# Interface variants of a minibinder against fucose isomerase

The target is fucose isomerase from Actinomycetes.

Target sequence: MLKGIPPILSPDLLKVLAEMGHGDEITIADAHYPLSGAGGQIIRADGHRICDLLEAVMKYFPLDRYHEWQYALMEPVAGDTAPDIWQAYGEIIGRHEPAEATLLERFEFYGRASHSHTTIMTSETAQYANIILKKGVIVNSSEVGGN

Starting minibinder sequence: QNYKSPEEAAEEIVRDFRARGIDVSRDELEELFAMVIDMALRRAIAKGESTSDVPAIALAGMVMYLRHKAESGEIESSSEIVAEQRREYEEFLQ

Computed backbone of the complex, before any changes:
């Protein structure tokens, strides 16, 4: 346990978040996601929801602002609908930085996720709740804001 | 990142399918990979996104899907997946 670090960020997850380089990707997978598609190091976050993990991760994890998208979601197959949770993702991420989502067709999502630096497996029951984050760089004057 | 070539992917899938007693055609796998790659390239172009890694990513995704289907025991032949993707590809080109 560290002061100021959410307990949901396990020691293994903290190590991964620090080690990832610019442009590396991390996948947070829902309970439906096939384990055979999990890329890289697997971190189990059983009993945790993706929004809770995302809240904690986004406190420390910069997104790649030089890329055309900062996070990716899996496009539902024909006949399925986007989950409500996607709006929550946009709100959580948007509190930290401007971010562009892309929708990846399911095989493209599988391919990209299978090459993630790390995959966090969760107990999230919402369908299509998987999210890929693309790591950016930290800027020392984090905000020119105040303009 | 160590992406497999289509040839390496096909060899791996043939081996995995045969080990599970699943009927597999290397020619059909090559057709499948070409279709999936072509669709992924067309999607990236339509979105104005980079295409440089698209073939490798699309191939990796289909390889993962094939392995998942093999592990689940839901299929007896690679032809089942190839036929499904031919229909999607024809629909996509409309």
């Amino acid at each position: 346990m560290l002061k100021g670090i959410p307990p949901i960020l396990s020691p293994d997850l903290l190590k991964v978040l620090a080690e990832m380089g610019h442009g590396d990707e991390i996948t947070i997978a829902d309970a439906h996601y096939p384990l055979s598609g999990a890329g890289g190091q697997i971190i189990r976050a059983d009993g945790h929801r993706i929004c809770d993990l995302l809240e904690a991760v986004m406190k420390y994890f910069p997104l790649d602002r030089y890329h055309e998208w900062q996070y990716a979601l899996m496009e539902p197959v024909a006949g399925d609908t986007a989950p409500d949770i996607w709006q929550a993702y946009g709100e959580i991420i948007g509190r930290h930085e401007p971010a562009e989502a892309t929708l990846l067709e399911r095989f493209e999502f599988y391919g990209r996720a299978s090459h993630s630096h790390t995959t966090i497996m969760t107990s999230e029951t919402a369908q299509y709740a998987n999210i890929i984050l693309k790591k950016g760089v930290i800027v020392n004057s984090s905000e020119v804001g105040g303009n | 990142q160590n992406y497999k070539s289509p040839e390496e992917a096909a060899e791996e899938i043939v081996r995995d399918f045969r080990a599970r007693g699943i009927d597999v055609s290397r020619d059909e796998l090559e057709e499948l990979f070409a279709m999936v790659i072509d669709m992924a390239l067309r999607r990236a172009i339509a979105k104005g996104e980079s295409t440089s890694d698209v073939p490798a990513i699309a191939l990796a995704g289909m390889v993962m899907y094939l392995r998942h289907k093999a592990e689940s025991g839901e299929i007896e032949s690679s032809s089942e997946i190839v036929a499904e993707q031919r229909r999607e590809y024809e629909e996509f080109l409309q």

All structures and outcomes here are computed predictions, and none is an experimental measurement.

## Helix 3 and the target helix

The first variant swaps binder glycine 61 to glutamine, and predicted binding is greatly reduced. Gly61, in helix 3, lies just within reach of target Phe107, Tyr110 and Gly111. With glutamine there, the binder cannot be placed reliably on the target. A likely reading is that the helices approach too closely to admit a long side chain. The starting design remains the running best.

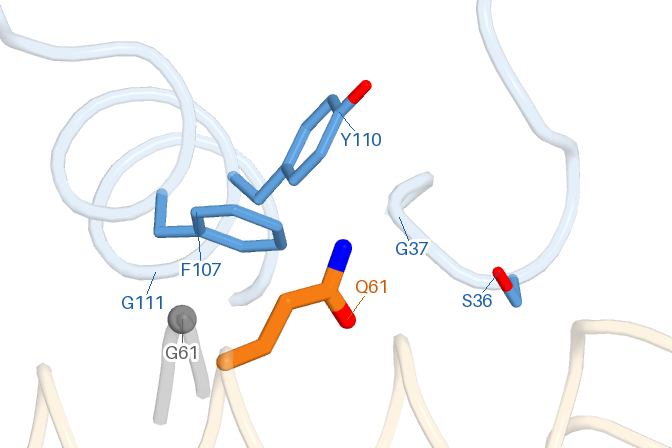
Glycine 61 to glutamine, with the old residue in gray, the new one in orange and target residues including Phe107, Tyr110 and Gly111 in blue. Here and below, any dashes link polar atoms that lie close in one sampled model; the text counts only contacts that most of the models share.

Three swaps come together next: tyrosine 65 to phenylalanine, histidine 68 to arginine and glutamate 76 to aspartate. The combination is expected to hurt considerably and is set aside. In helix 3, Phe65 keeps the tyrosine's contacts with target Phe107 and Tyr110, whereas Arg68 leaves target Pro34 for Ser36. Binder loop position 76 has no lasting contact in either form, and binder Tyr3 loses target His115. Removing a flat ring from the proline may be costly, but no swap is tested alone.

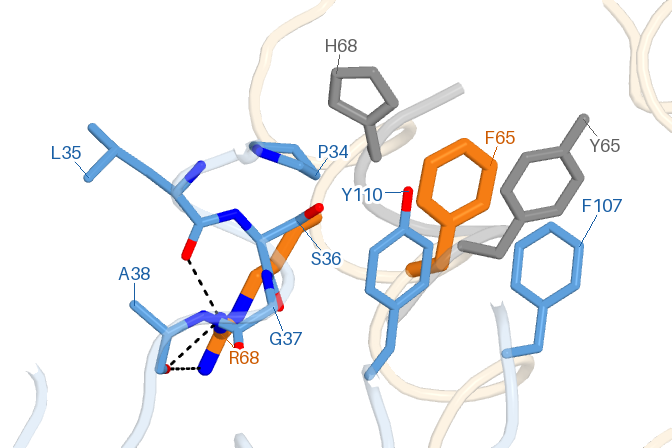
Tyrosine 65 to phenylalanine and histidine 68 to arginine, near target Pro34, Ser36, Phe107 and Tyr110.

Changing glutamine 1 to serine together with methionine 62 to glycine reduces predicted binding. At the binder's N terminus, either residue only grazes target His115. In helix 3, Met62 rests against target Phe107, a contact that glycine all but gives up. The missing nonpolar packing plausibly outweighs a new hydrogen bond from binder Gln85 to target Arg106, although the two swaps are not separated. The running best stays as it is.

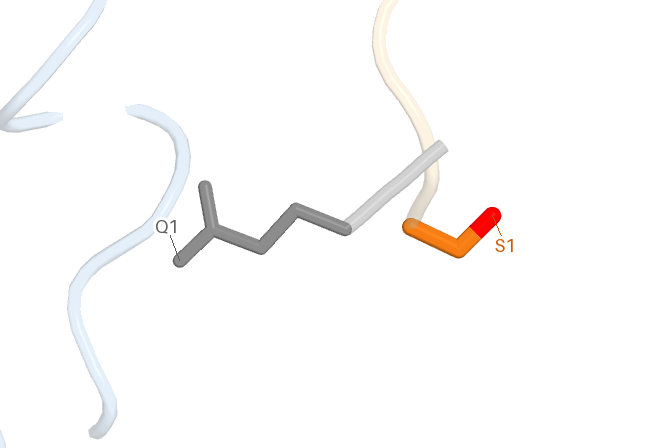
Glutamine 1 to serine, with the old binder laid onto the new pose and no target residue near enough to draw.

Alanine 60 to glycine, a single swap in helix 3, is expected to help. The alanine sits against target Gly111, which the glycine only skims. In binder helix 2, Arg43 gains a hydrogen bond to the backbone of target Leu103 and a contact with Leu104, while binder Lys47 moves its hydrogen bond from the backbone of target Leu103 to that of Ala101. Binder Gln85 loses target Phe107. Removing the methyl group may let the helices settle differently in this pose. The variant becomes the running best.

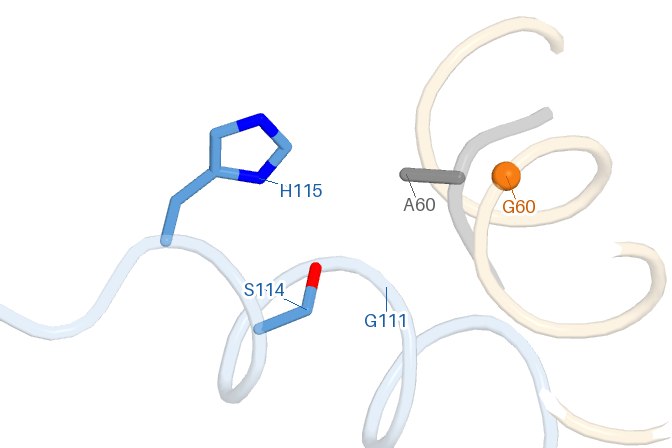
Alanine 60 to glycine, opposite target Gly111, Ser114 and His115.

## Around target Phe107 and the neighboring loops

When leucine 32 to phenylalanine is paired with glutamate 71 to asparagine, predicted binding is improved. Leu32 in binder helix 2 makes no consistent contact, but the larger Phe32 reaches target Phe107. Position 71 in helix 3 stays clear of the target with either residue. Binder Arg43 trades target Leu103 and Leu104 for Glu75, and binder Met39 loses target Glu105. The new pairing of aromatic rings is the most direct explanation, though removing a negative charge could also contribute. Both swaps are carried forward.

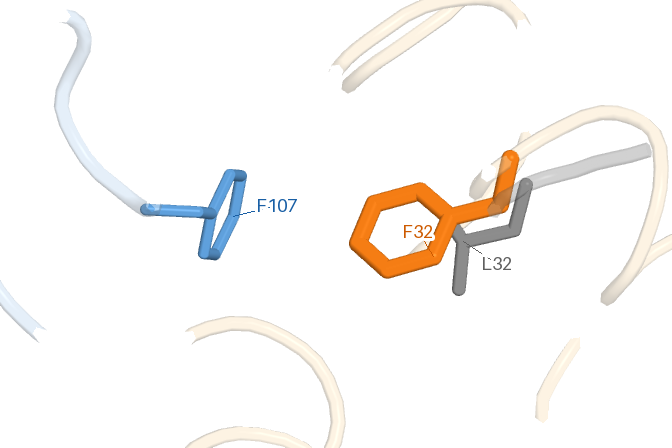
Leucine 32 to phenylalanine, beside target Phe107.

Methionine 64 to histidine leaves predicted binding essentially unchanged. From helix 3, the methionine touches target Ser36, Gly37 and Ser114, whereas the histidine lies against target Leu35. Binder His68 also adjusts, giving up target Ser36 for Leu35 and a hydrogen bond to the backbone of Pro34. The gains and losses appear to cancel, and the running best keeps Met64.

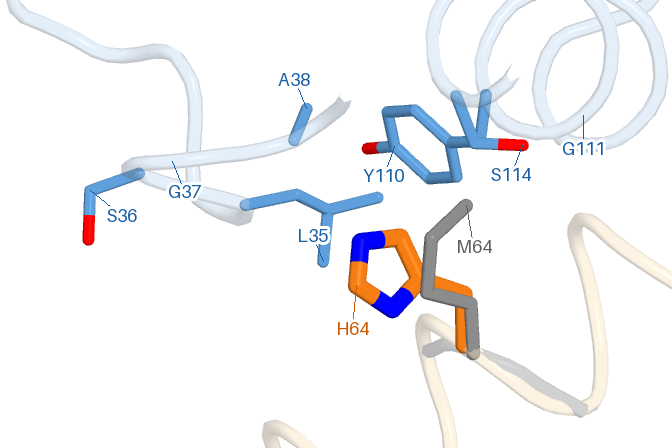
Methionine 64 to histidine, with target Leu35, Ser36, Gly37, Tyr110 and Ser114.

A variant combining alanine 40 to methionine with glycine 60 to alanine is expected to hurt a great deal. In helix 2, the small Ala40 fits against target Glu105 and Glu108, while Met40 meets Phe107 and Glu108. The restored Ala60 lightly brushes target Gly111, Ser114 and His115. Binder Asn2 gains a hydrogen bond to target His115, and binder Glu88 a salt bridge to target Arg106, but binder Arg43 and Glu49 lose contacts with target Glu75, Glu68 and Thr102. Bulk at position 40 may displace that end of the binder, though reversing the earlier swap at 60 could share the cost. The variant is not kept.

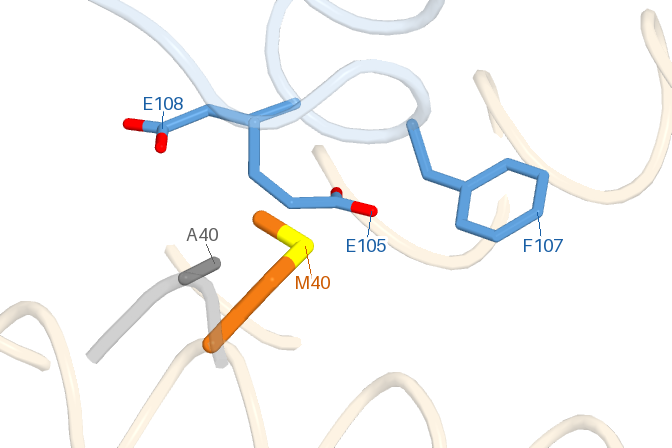
Alanine 40 to methionine, facing target Glu105, Phe107 and Glu108.

With valine 36 to glutamate and alanine 58 to isoleucine, predicted binding falls sharply. Val36 in binder helix 2 offers a nonpolar surface to target Phe107. Glutamate keeps that contact but brings a negative charge close to target Glu105. In helix 3, Ala58 touches target Glu108, and the larger isoleucine reaches Phe107 as well. Binder Ala40 loses both its glutamate contacts, although binder Arg43 gains a salt bridge to target Glu105. Charge repulsion and crowding are both plausible causes, and neither swap is retained.

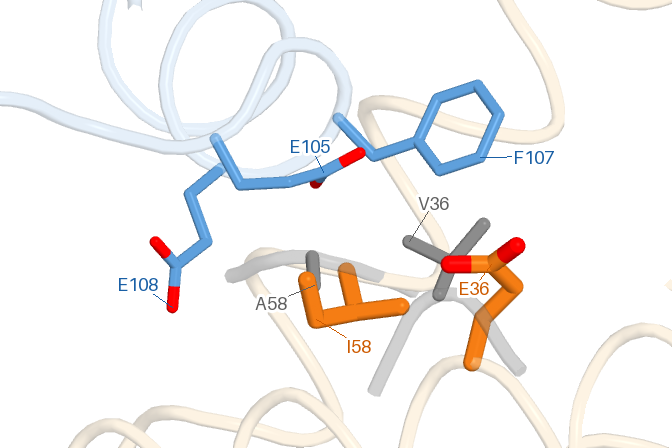
Alanine 58 to isoleucine and valine 36 to glutamate, around target Glu105, Phe107 and Glu108.

Another variant alters helix 2 through valine 36 to lysine, alanine 40 to asparagine and lysine 47 to serine. Predicted binding is strongly reduced. In the running best, Val36 contacts target Phe107, Ala40 contacts target Glu105 and Glu108, and Lys47 contacts target Thr102. The variant yields no dependable arrangement of the complex, so its contacts cannot be read. Although lysine might seem suited to the nearby glutamates, this face may need compact nonpolar residues more than charge. The running best is unaltered.

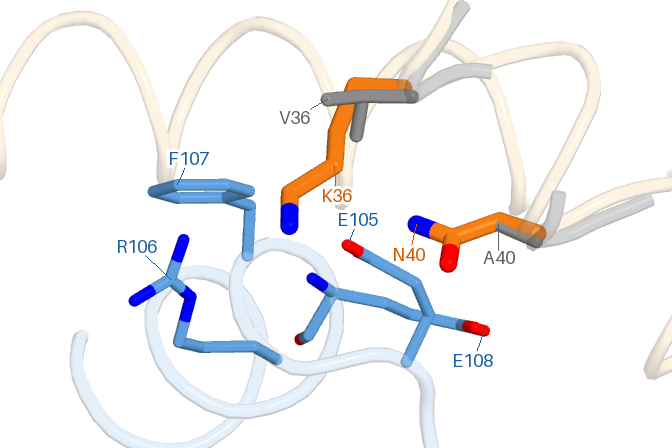
Valine 36 to lysine and alanine 40 to asparagine, laid onto the earlier design's pose beside target Glu105, Arg106, Phe107 and Glu108.

## Helix 3 and the target loop from Asp30 to Gly37

Three swaps along helix 3, glycine 60 to alanine, methionine 62 to glycine and serine 72 to leucine, are together expected to help. Ala60 makes only glancing contact with target Gly111, Ser114 and His115, and Gly62 gives up most of the methionine's contact with target Phe107. Leu72, however, rests on target His32, where serine had no stable partner.

The pose also shifts. Binder Met64 reaches target Tyr33, binder Asn2 hydrogen bonds to target His115, and binder Arg43 forms a salt bridge with target Glu105, while binder Ala40 leaves its glutamates. The swaps at 60 and 62 each appeared earlier in a poorer variant, which suggests, without proving, that leucine against the histidine ring drives the gain. All three enter the running best.

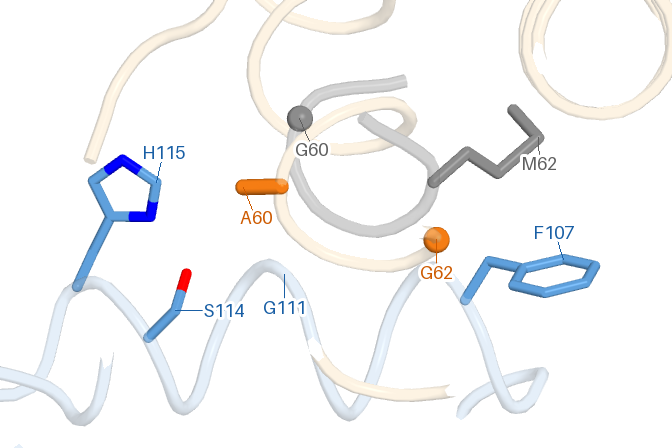
Glycine 60 to alanine and methionine 62 to glycine, with target Phe107, Gly111, Ser114 and His115.

Histidine 68 to glutamine lowers predicted binding. In the shifted pose, binder His68 hydrogen bonds to target Asp30 and Tyr110 and nestles among His32, Tyr33, Pro34 and Tyr110. Glutamine preserves both hydrogen bonds and adds one to target Asn130, but loses Tyr33. The fit of the flat ring in this pocket seems to matter more than an extra polar contact, and His68 stays.

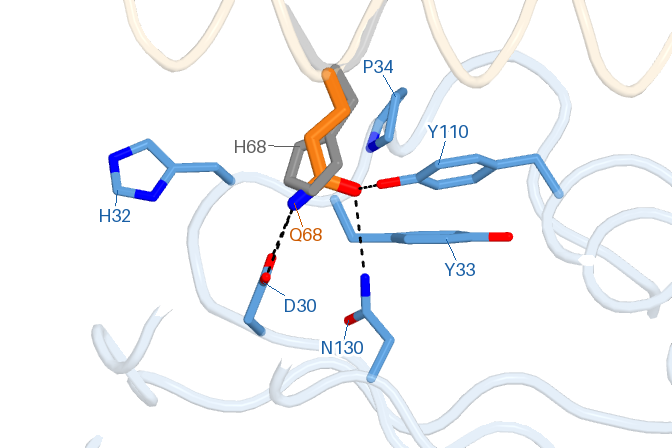
Histidine 68 to glutamine, among target Asp30, His32, Tyr33, Pro34, Tyr110 and Asn130.

At the same position, histidine 68 to methionine is expected to hurt. Methionine still touches target Pro34 and Tyr110, but loses His32, Tyr33 and the hydrogen bonds to Asp30 and Tyr110. Nearby, binder Arg67 lets go of target Ser36, and binder Asn71 loses its hydrogen bond to the backbone of target His32. A flexible nonpolar chain apparently cannot replace a ring that supplies both shape and polar atoms. The swap is dropped.

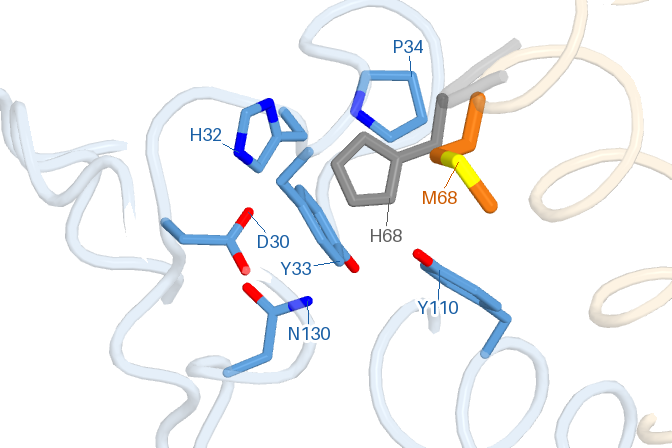
Histidine 68 to methionine, with target Asp30, His32, Tyr33, Pro34 and Tyr110.

Combining histidine 68 to glutamine with leucine 72 to serine brings a large reduction in predicted binding. Ser72 no longer engages target His32, and Gln68 retains only target Pro34, without the hydrogen bonds it made as a single swap. Binder Arg67 and Asn71 also lose their bonds to the target backbone. Because the loss exceeds that from glutamine alone, Leu72 appears to help hold this end of helix 3 against the loop, where its polar neighbors can find partners. The running best keeps His68 and Leu72.

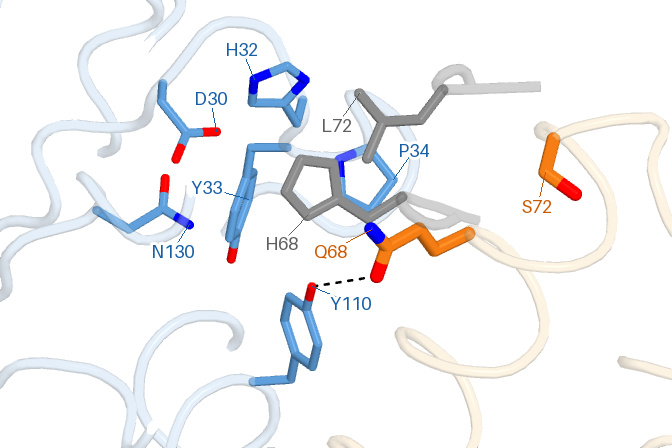
Histidine 68 to glutamine and leucine 72 to serine, beside target Asp30, His32, Tyr33, Pro34 and Tyr110.

For lysine 47 to phenylalanine plus leucine 72 to phenylalanine, predicted binding is much reduced. Beforehand, Lys47 in helix 2 only brushes target Glu108, while Leu72 sits on target His32. With the two phenylalanines, the binder's position becomes uncertain. A rigid ring may be too large for the space leucine occupies, but there are no reliable contacts to confirm this, and losing a positive charge near an acidic patch could also matter. Neither swap is carried forward.

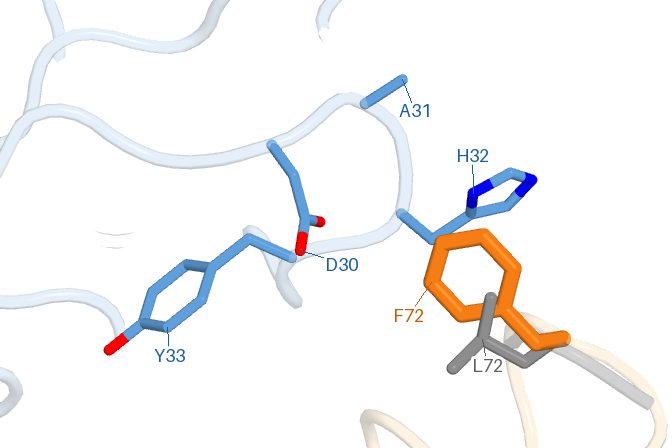
Leucine 72 to phenylalanine, laid onto the earlier design's pose near target Asp30, Ala31, His32 and Tyr33.

Swapping arginine 67 to leucine along with glutamate 88 to aspartate is expected to hurt. Arg67 in helix 3 lies along target Pro34 and Ser36 and hydrogen bonds to the Ser36 backbone, whereas leucine keeps only Pro34. In helix 4, the shorter Asp88 preserves the salt bridge to target Arg106, and binder Tyr65 gains a hydrogen bond to the same arginine. The lost hold on Ser36 is the likelier cause, though the pair does not isolate it. The running best stands.

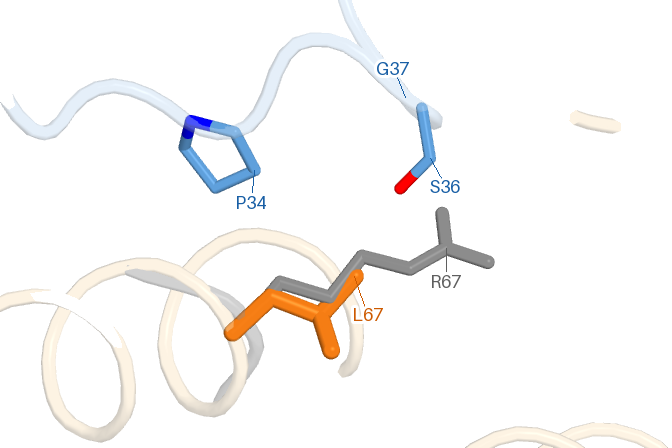
Arginine 67 to leucine, next to target Pro34, Ser36 and Gly37.

With arginine 67 to tyrosine alone, predicted binding is reduced. Like leucine, tyrosine touches target Pro34 but misses Ser36, and binder Asn2 also loses its hydrogen bond to target His115. Both replacements fit the idea that arginine's long, flexible chain can cover the proline while donating a hydrogen bond to the loop backbone. Arg67 is retained.

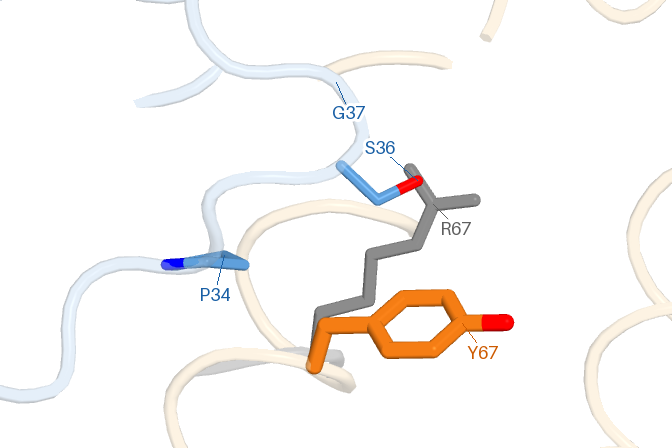
Arginine 67 to tyrosine, next to target Pro34, Ser36 and Gly37.

## The interface as a whole

The overall best is the variant that introduces Leu72 alongside Ala60 and Gly62, and its predicted binding is greatly improved over the start, with a confidently modelled interface. Its net swaps are leucine 32 to phenylalanine, methionine 62 to glycine, glutamate 71 to asparagine and serine 72 to leucine.

Final minibinder sequence: QNYKSPEEAAEEIVRDFRARGIDVSRDELEEFFAMVIDMALRRAIAKGESTSDVPAIALAGGVMYLRHKANLGEIESSSEIVAEQRREYEEFLQ

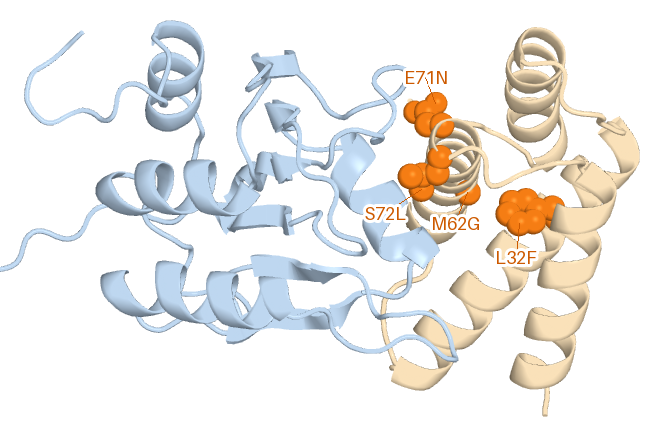
The final complex, with the target in pale blue, the binder in pale orange and side chains that differ from the start as orange spheres.

The predictions favor a binder that covers both the target helix around Phe107 and the loop around His32. At the helix, they favor aromatic and nonpolar side chains, with binder Phe32, Val36 and Tyr65 surrounding target Phe107, and binder Ile57 over target Gly111. Small residues suit the close approach of helix 3: glycine at 61, and glycine or alanine at 60 depending on context. At the edges, binder Arg43 and Glu88 complement the charges of target Glu105 and Arg106.

At the loop, the favored binder residues are a polar ring at 68, where histidine combines packing with hydrogen bonds, an aliphatic leucine at 72, and arginine at 67 to reach the backbone. Binder Asn71 adds another backbone bond, and position 64 accepts methionine or histidine in the earlier pose.

The predictions argue against a long side chain at 61 and against giving up His68, Arg67 or Leu72. Less certainly, because these swaps come only in combination, they also disfavor charge at 36, added bulk at 40 or 58, and phenylalanine at 47 or 72.